# Reading a minibinder's interface with a Roadblock/LAMTOR2 protein

A lone histidine sits among alanines and isoleucines on one helix of our target, a Roadblock/LAMTOR2 domain-containing protein from Candidatus Bathyarchaeota. An 83-residue minibinder is modelled against this surface.

Target sequence: MGPEFSTGSAPFQDRQLHAAIAELENAVIALFWEGREPRLGTLTVTLPDRSSSPLLGDRDRQLGLILGAHIAAITGRMALVSTNLPLSIGEGAGKVLLGLVREIISCDGED

Starting binder: MEKLLKEFKSLIKKLAKKYPKEAKEFEKYYEKVKKAGKINEQELSAVLMSLYMMADDEDNDEEFREHMFDVADDLAEQILKSN

Folding the sequences together gives this model.
Amino acid sequence: MGPEFSTGSAPFQDRQLHAAIAELENAVIALFWEGREPRLGTLTVTLPDRSSSPLLGDRDRQLGLILGAHIAAITGRMALVSTNLPLSIGEGAGKVLLGLVREIISCDGED
Amino acid sequence: MEKLLKEFKSLIKKLAKKYPKEAKEFEKYYEKVKKAGKINEQELSAVLMSLYMMADDEDNDEEFREHMFDVADDLAEQILKSN
């Protein structure tokens, strides 16, 4: 009856990127991290009908805004996103995480 | 950047038949980005949300959906590379 996180992971270069997504009636909670242990990172919120609320920091904040935009769009719900990736993560990590979102939600979202 | 803008413009033309309102909004955004020479972050999330919504619509042909996902993902990645 309570929410469950659906999870996925993908290799990116010599790292492993992870996603865990829980869909609530009125929101989606999504956690993204690199490495073995899940860690909470920069938090962003994205509403379905307006732009995200940014926090301090440029690059970490923008990844959360982008992932939140994707999640909110395909679920129709507000998205609360946590991102914890190393600053040295290379070009292309965002696309890997966006793909994980589609894999996790598409597997569950039949209508 | 220039290659991505060309693909975005091409996608906007394809969108115009089924999604004319969204295509008009995307063309405004395209012109703004082209004039500025860089991604406009303030309006990007709205553009991405619209693209992802249309790409998620199973009534659309799978190649069309895939094209929309690809362009949306590429636009999103440009923000992460922000120069």

All structures here are computer-generated, and their effects on binding are predicted rather than measured. Each candidate makes one or more replacements in the parent sequence, the best binder so far, and takes its place only by coming out ahead.

## 1. E41R+Y52V+M53Y

What happens with E41R+Y52V+M53Y? The candidate comes out behind in the prediction. In the parent sequence, loop residue E41 hydrogen-bonds to target Q62, while Y52 and M53 on helix 3 rest against target H70 and A73, respectively. The candidate cannot be placed reliably, and no single replacement can be blamed.

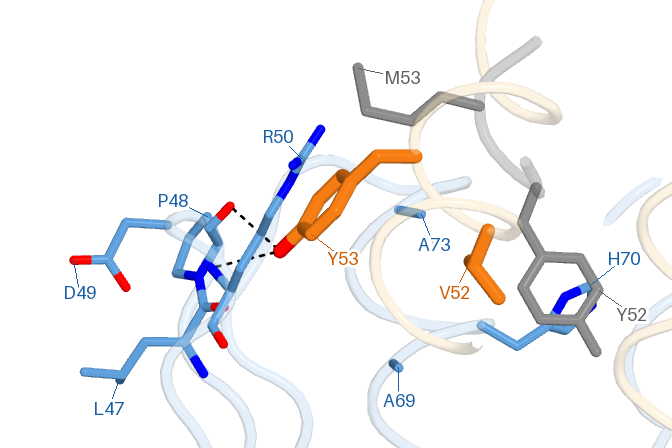
Y52V+M53Y near target H70 and A73, with old side chains gray, new ones orange and target residues blue. In every panel, a dashed line is a polar contact in that particular model; the text follows the consensus of the predictions, so the two can differ.

## 2. E77Q

How does E77Q fare? It falls behind in the prediction. On binder helix 4, E77 lies against target G92 and K95 and hydrogen-bonds to their backbone. Glutamine has a similar shape but no charge, so the charge may matter, though this candidate's placement is too uncertain to show how.

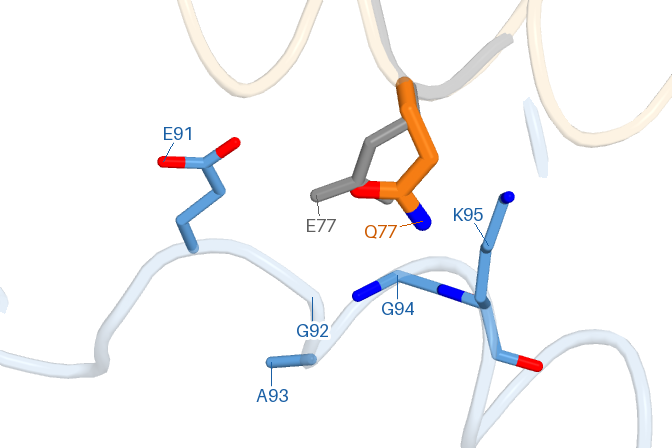
E77Q laid onto the parent sequence's pose, near target G92 and K95.

## 3. S45P

What does S45P do in helix 3? It comes out ahead in the prediction and is kept. Serine grazes target S51 and A69, and proline grazes only A69. Binder A46 now meets target R50, while binder M49 leaves target P48. Proline restricts the backbone and may subtly reseat the helix.

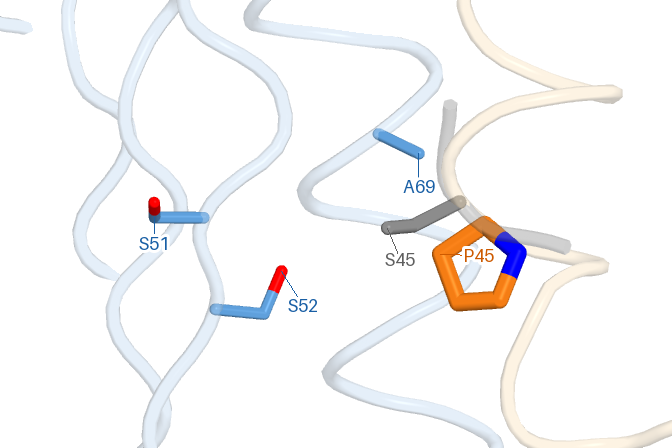
S45P near target S51, S52 and A69.

## 4. M49Q

Does M49Q help or hurt? The prediction puts it ahead, so it joins the parent sequence. Both side chains reach from helix 3 to target R50, A69 and A73, but glutamine also hydrogen-bonds to the backbone of target L47. Binder E25 gains a salt bridge to target R50, while binder D73 and A76 lose packing with target L98 and I66. The amide probably helps by adding a polar anchor at similar size.

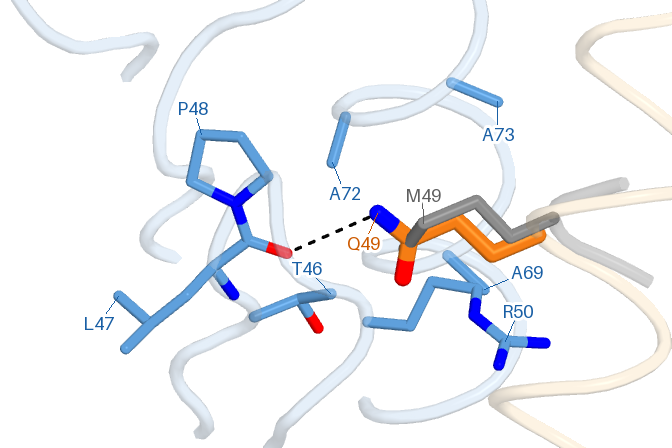
M49Q near target L47, R50, A69 and A73.

## 5. E25D

What follows from E25D, which shortens an acid on helix 2? The prediction is about level, and E25 stays. Aspartate loses the salt bridge to target R50, while binder A76 and L80 gain contact with target I66. The bridge may be dispensable, or the new packing may offset its loss.

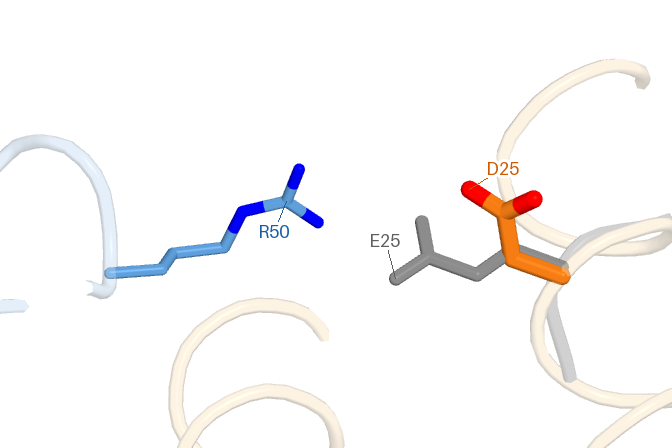
E25D near target R50.

## 6. E77N+I79L+K81R

Where does E77N+I79L+K81R, all on helix 4, land? It lands behind in the prediction. Binder L79 still meets target Q62 and I66, and R81 preserves the salt bridge to target E91. N77, however, loses the backbone hydrogen bonds and only brushes target K95. That loss is a plausible cause, but it is not isolated here.

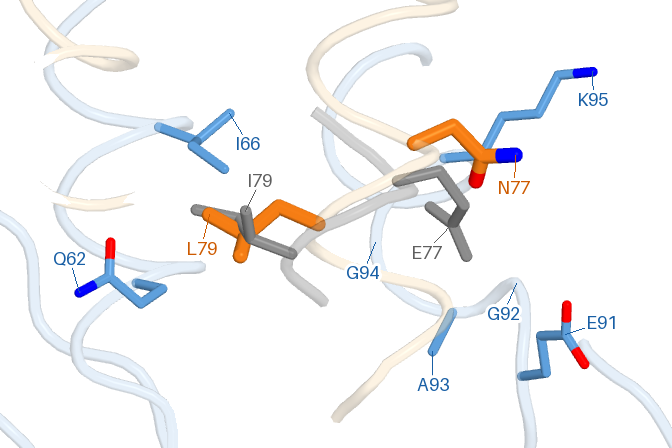
E77N+I79L near target Q62, I66, G92 and K95.

## 7. Q49K

How does the target receive Q49K? This candidate comes out far behind in the prediction, with no dependable bound arrangement. Lysine removes the amide that bonds to the backbone of target L47 and would bring positive charge beside target R50, which may repel it.

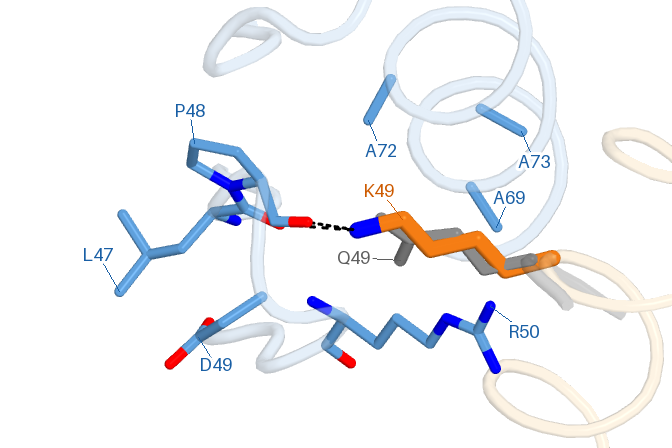
Q49K near target L47, R50 and A69.

## 8. F69Y

What does the extra hydroxyl of F69Y change? The candidate roughly ties in the prediction, so F69 remains. Either ring on helix 4 leans against target R102, suggesting that the hydroxyl adds little.

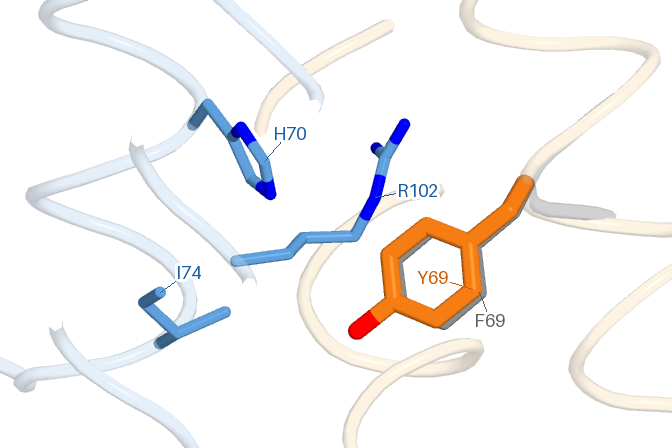
F69Y near target H70, I74 and R102.

## 9. Y52R

What if Y52R trades a ring for a charge? The prediction leaves it far behind. Binder Y52 lies against target H70, whereas the arginine version finds no trustworthy placement. A flat aromatic ring probably suits this histidine better than a flexible, positive side chain does.

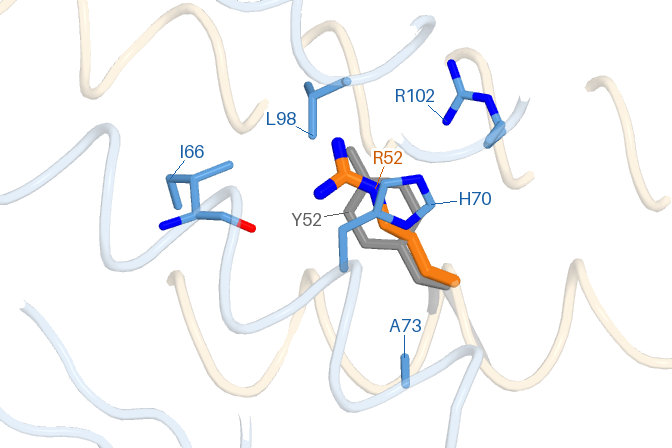
Y52R laid onto the parent sequence's pose, near target I66, H70 and R102.

## 10. D56M

How does D56M work out on helix 3? It comes out behind in the prediction. Methionine touches target I74 as aspartate does, and binder F69 and L80 gain contact with target H70 and I66. A nonpolar partner for isoleucine looks reasonable, and these contacts do not explain the setback.

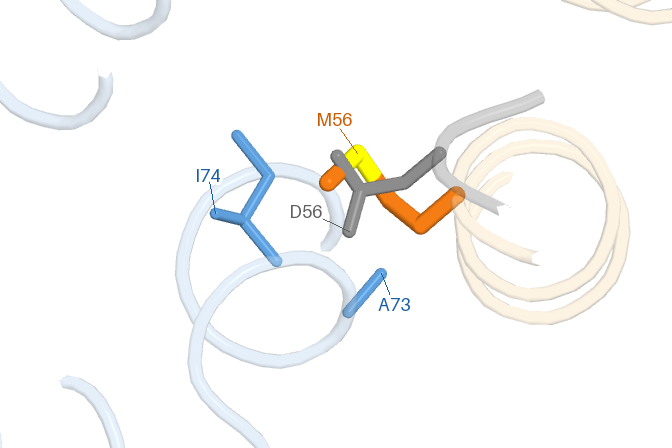
D56M near target A73 and I74.

## 11. Q49W

What comes of Q49W? It finishes far behind in the prediction. Tryptophan keeps the packing with target R50, A69 and A73 and adds target A72, while binder A76 meets target I66. Yet the hydrogen bond to target L47 disappears. Broader contact apparently cannot substitute for a compact, well-placed amide.

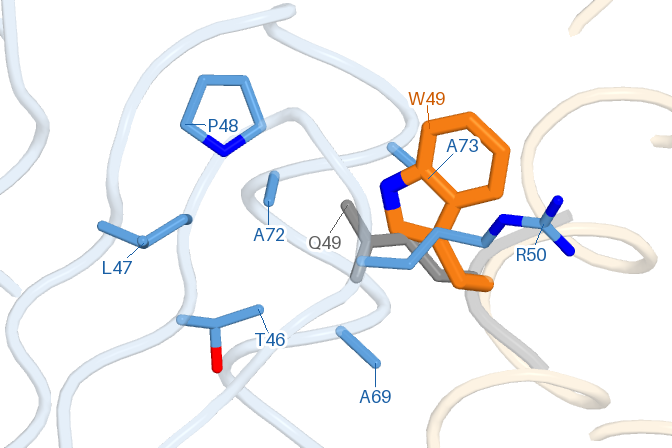
Q49W near target L47, R50, A69 and A72.

## 12. M1S

Does M1S, at the start of the chain, make a difference? It moves ahead in the prediction and is carried forward. Neither residue holds a steady contact with the target. Binder F69 gains packing against target H70, but the link to this replacement is unclear.

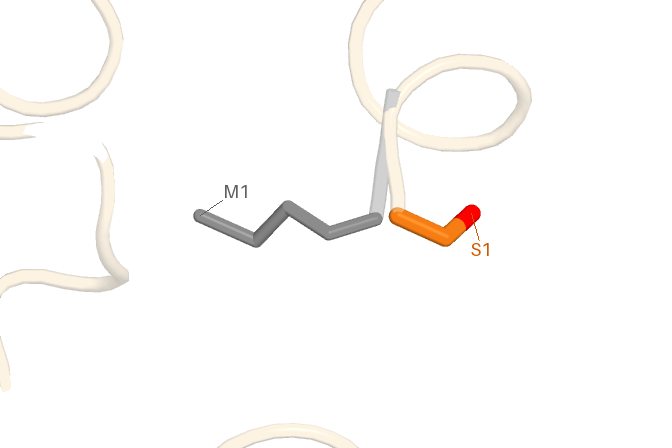
M1S, with no target residue close enough to draw.

## 13. D56S+D73R

What is the effect of D56S+D73R? The pair drops far behind in the prediction, and its position on the target is unresolved. In the parent sequence, D56 touches target I74, while D73 on helix 4 meets target K95 and L98 and forms a salt bridge with target R102. Reversing the charge between two basic residues could cause repulsion, though D56S may contribute too.

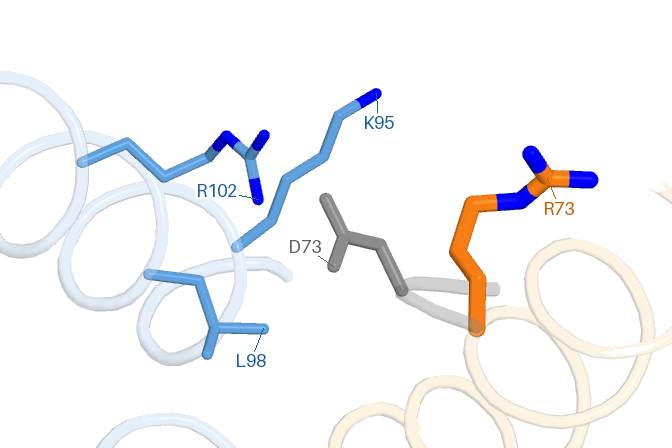
D73R near target K95, L98 and R102.

## 14. L44A+A72G

How does trimming helices 3 and 4 with L44A+A72G turn out? The candidate comes out ahead in the prediction and becomes the parent sequence. Neither position steadily touches the target, before or after, but binder A46 gains packing with target R50. The helices may settle differently, although neither replacement can be credited alone.

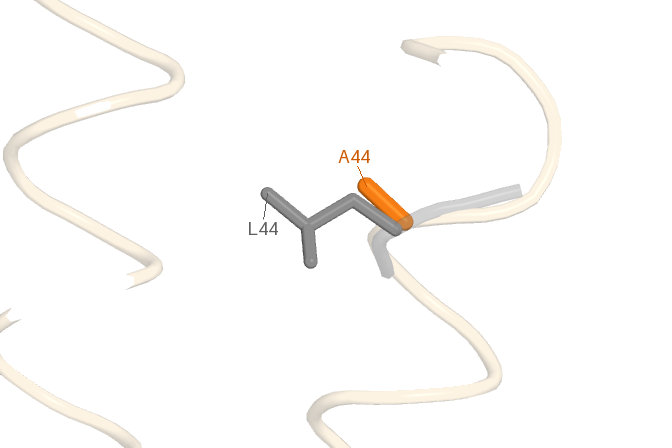
L44A, with no target residue near enough to show.

## 15. E77D+Q78L+N83T

What about E77D+Q78L+N83T, near the chain's end? The prediction places it ahead, and all three are kept. Binder D77 stays against target K95 but gives up packing and a backbone hydrogen bond with target G92. Position 78 still has no stable contact. In the terminal loop, T83 rests on target Q62, which asparagine only skims, and elsewhere binder F69 gains target I74. The added packing may help, but the contributions cannot be separated.

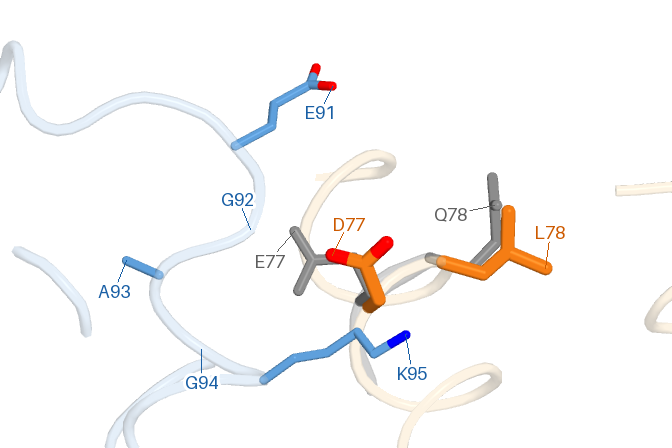
E77D+Q78L near target E91, G92 and K95.

## 16. Q49V+Y52F+D77G

Where does Q49V+Y52F+D77G stand? It trails far behind in the prediction, without a reliable docked structure. Valine cannot make glutamine's hydrogen bond to target L47, phenylalanine drops the hydroxyl from the ring beside target H70, and glycine removes the acid beside target K95 and may loosen helix 4. Any of these could contribute.

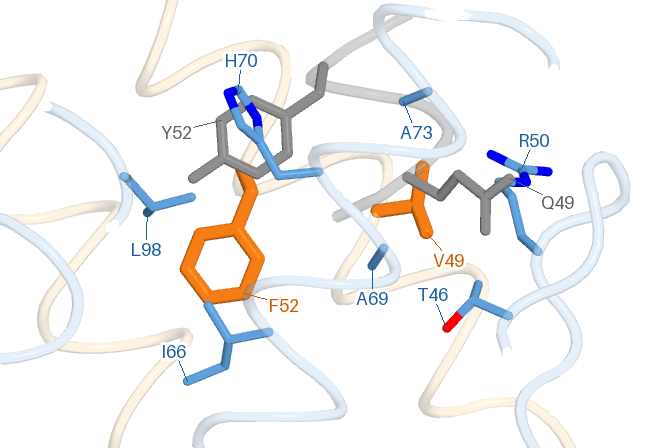
Q49V+Y52F near target R50, A69, H70 and A73.

## 17. L80H

How does L80H do on helix 4? It comes out behind in the prediction, so leucine stays. Binder L80 covers target Q62, L63 and I66. Histidine keeps only L63 of these, while touching and hydrogen-bonding to target D60. Binder D77 gains a backbone hydrogen bond with target G92, and binder F69 loses target I74. The new polar bonds seem not to repay the lost packing.

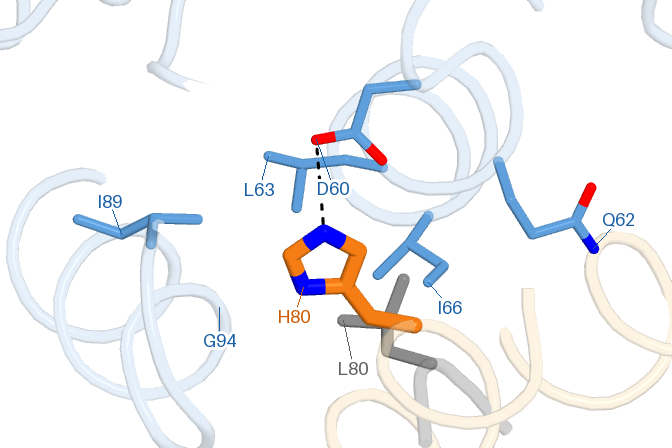
L80H near target D60, Q62, L63 and I66.

## What the predictions favor

The best design is candidate 15, which comes out far ahead of the start in the prediction and has a confidently modelled interface. It carries M1S+L44A+S45P+M49Q+A72G+E77D+Q78L+N83T.

Final binder: SEKLLKEFKSLIKKLAKKYPKEAKEFEKYYEKVKKAGKINEQEAPAVLQSLYMMADDEDNDEEFREHMFDVGDDLADLILKST

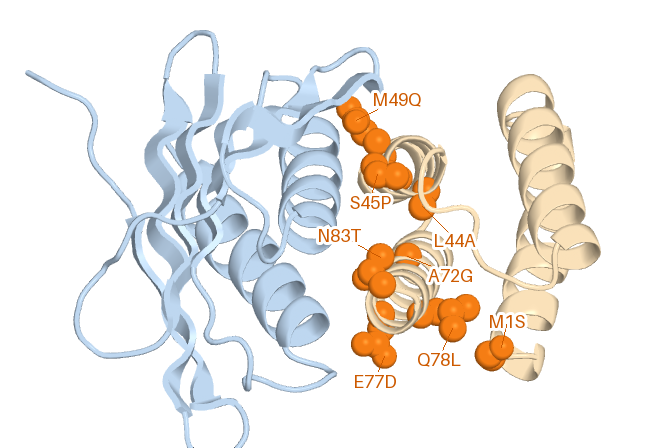
The final complex, with the target pale blue, the binder pale orange and side chains that differ from the start as orange spheres.

On binder helix 3, the predictions favor proline at 45, tyrosine at 52 against target H70, and glutamine at 49, which both packs and hydrogen-bonds to the backbone of target L47. They prefer aspartate to methionine at 56, despite its nonpolar neighbor.

On binder helix 4, they favor leucine at 80 over target L63 and I66, and accept phenylalanine or tyrosine at 69. Acids at 73 and 77 appear to suit target R102 and K95, though much of that evidence comes from combined replacements.

The predictions argue against lysine or tryptophan at binder position 49, arginine at 52, a neutral amide at 77, histidine at 80 and probably positive charge at 73. Overall, they favor side chains matched in size and charge to their surroundings, more than ones that simply touch more of the target.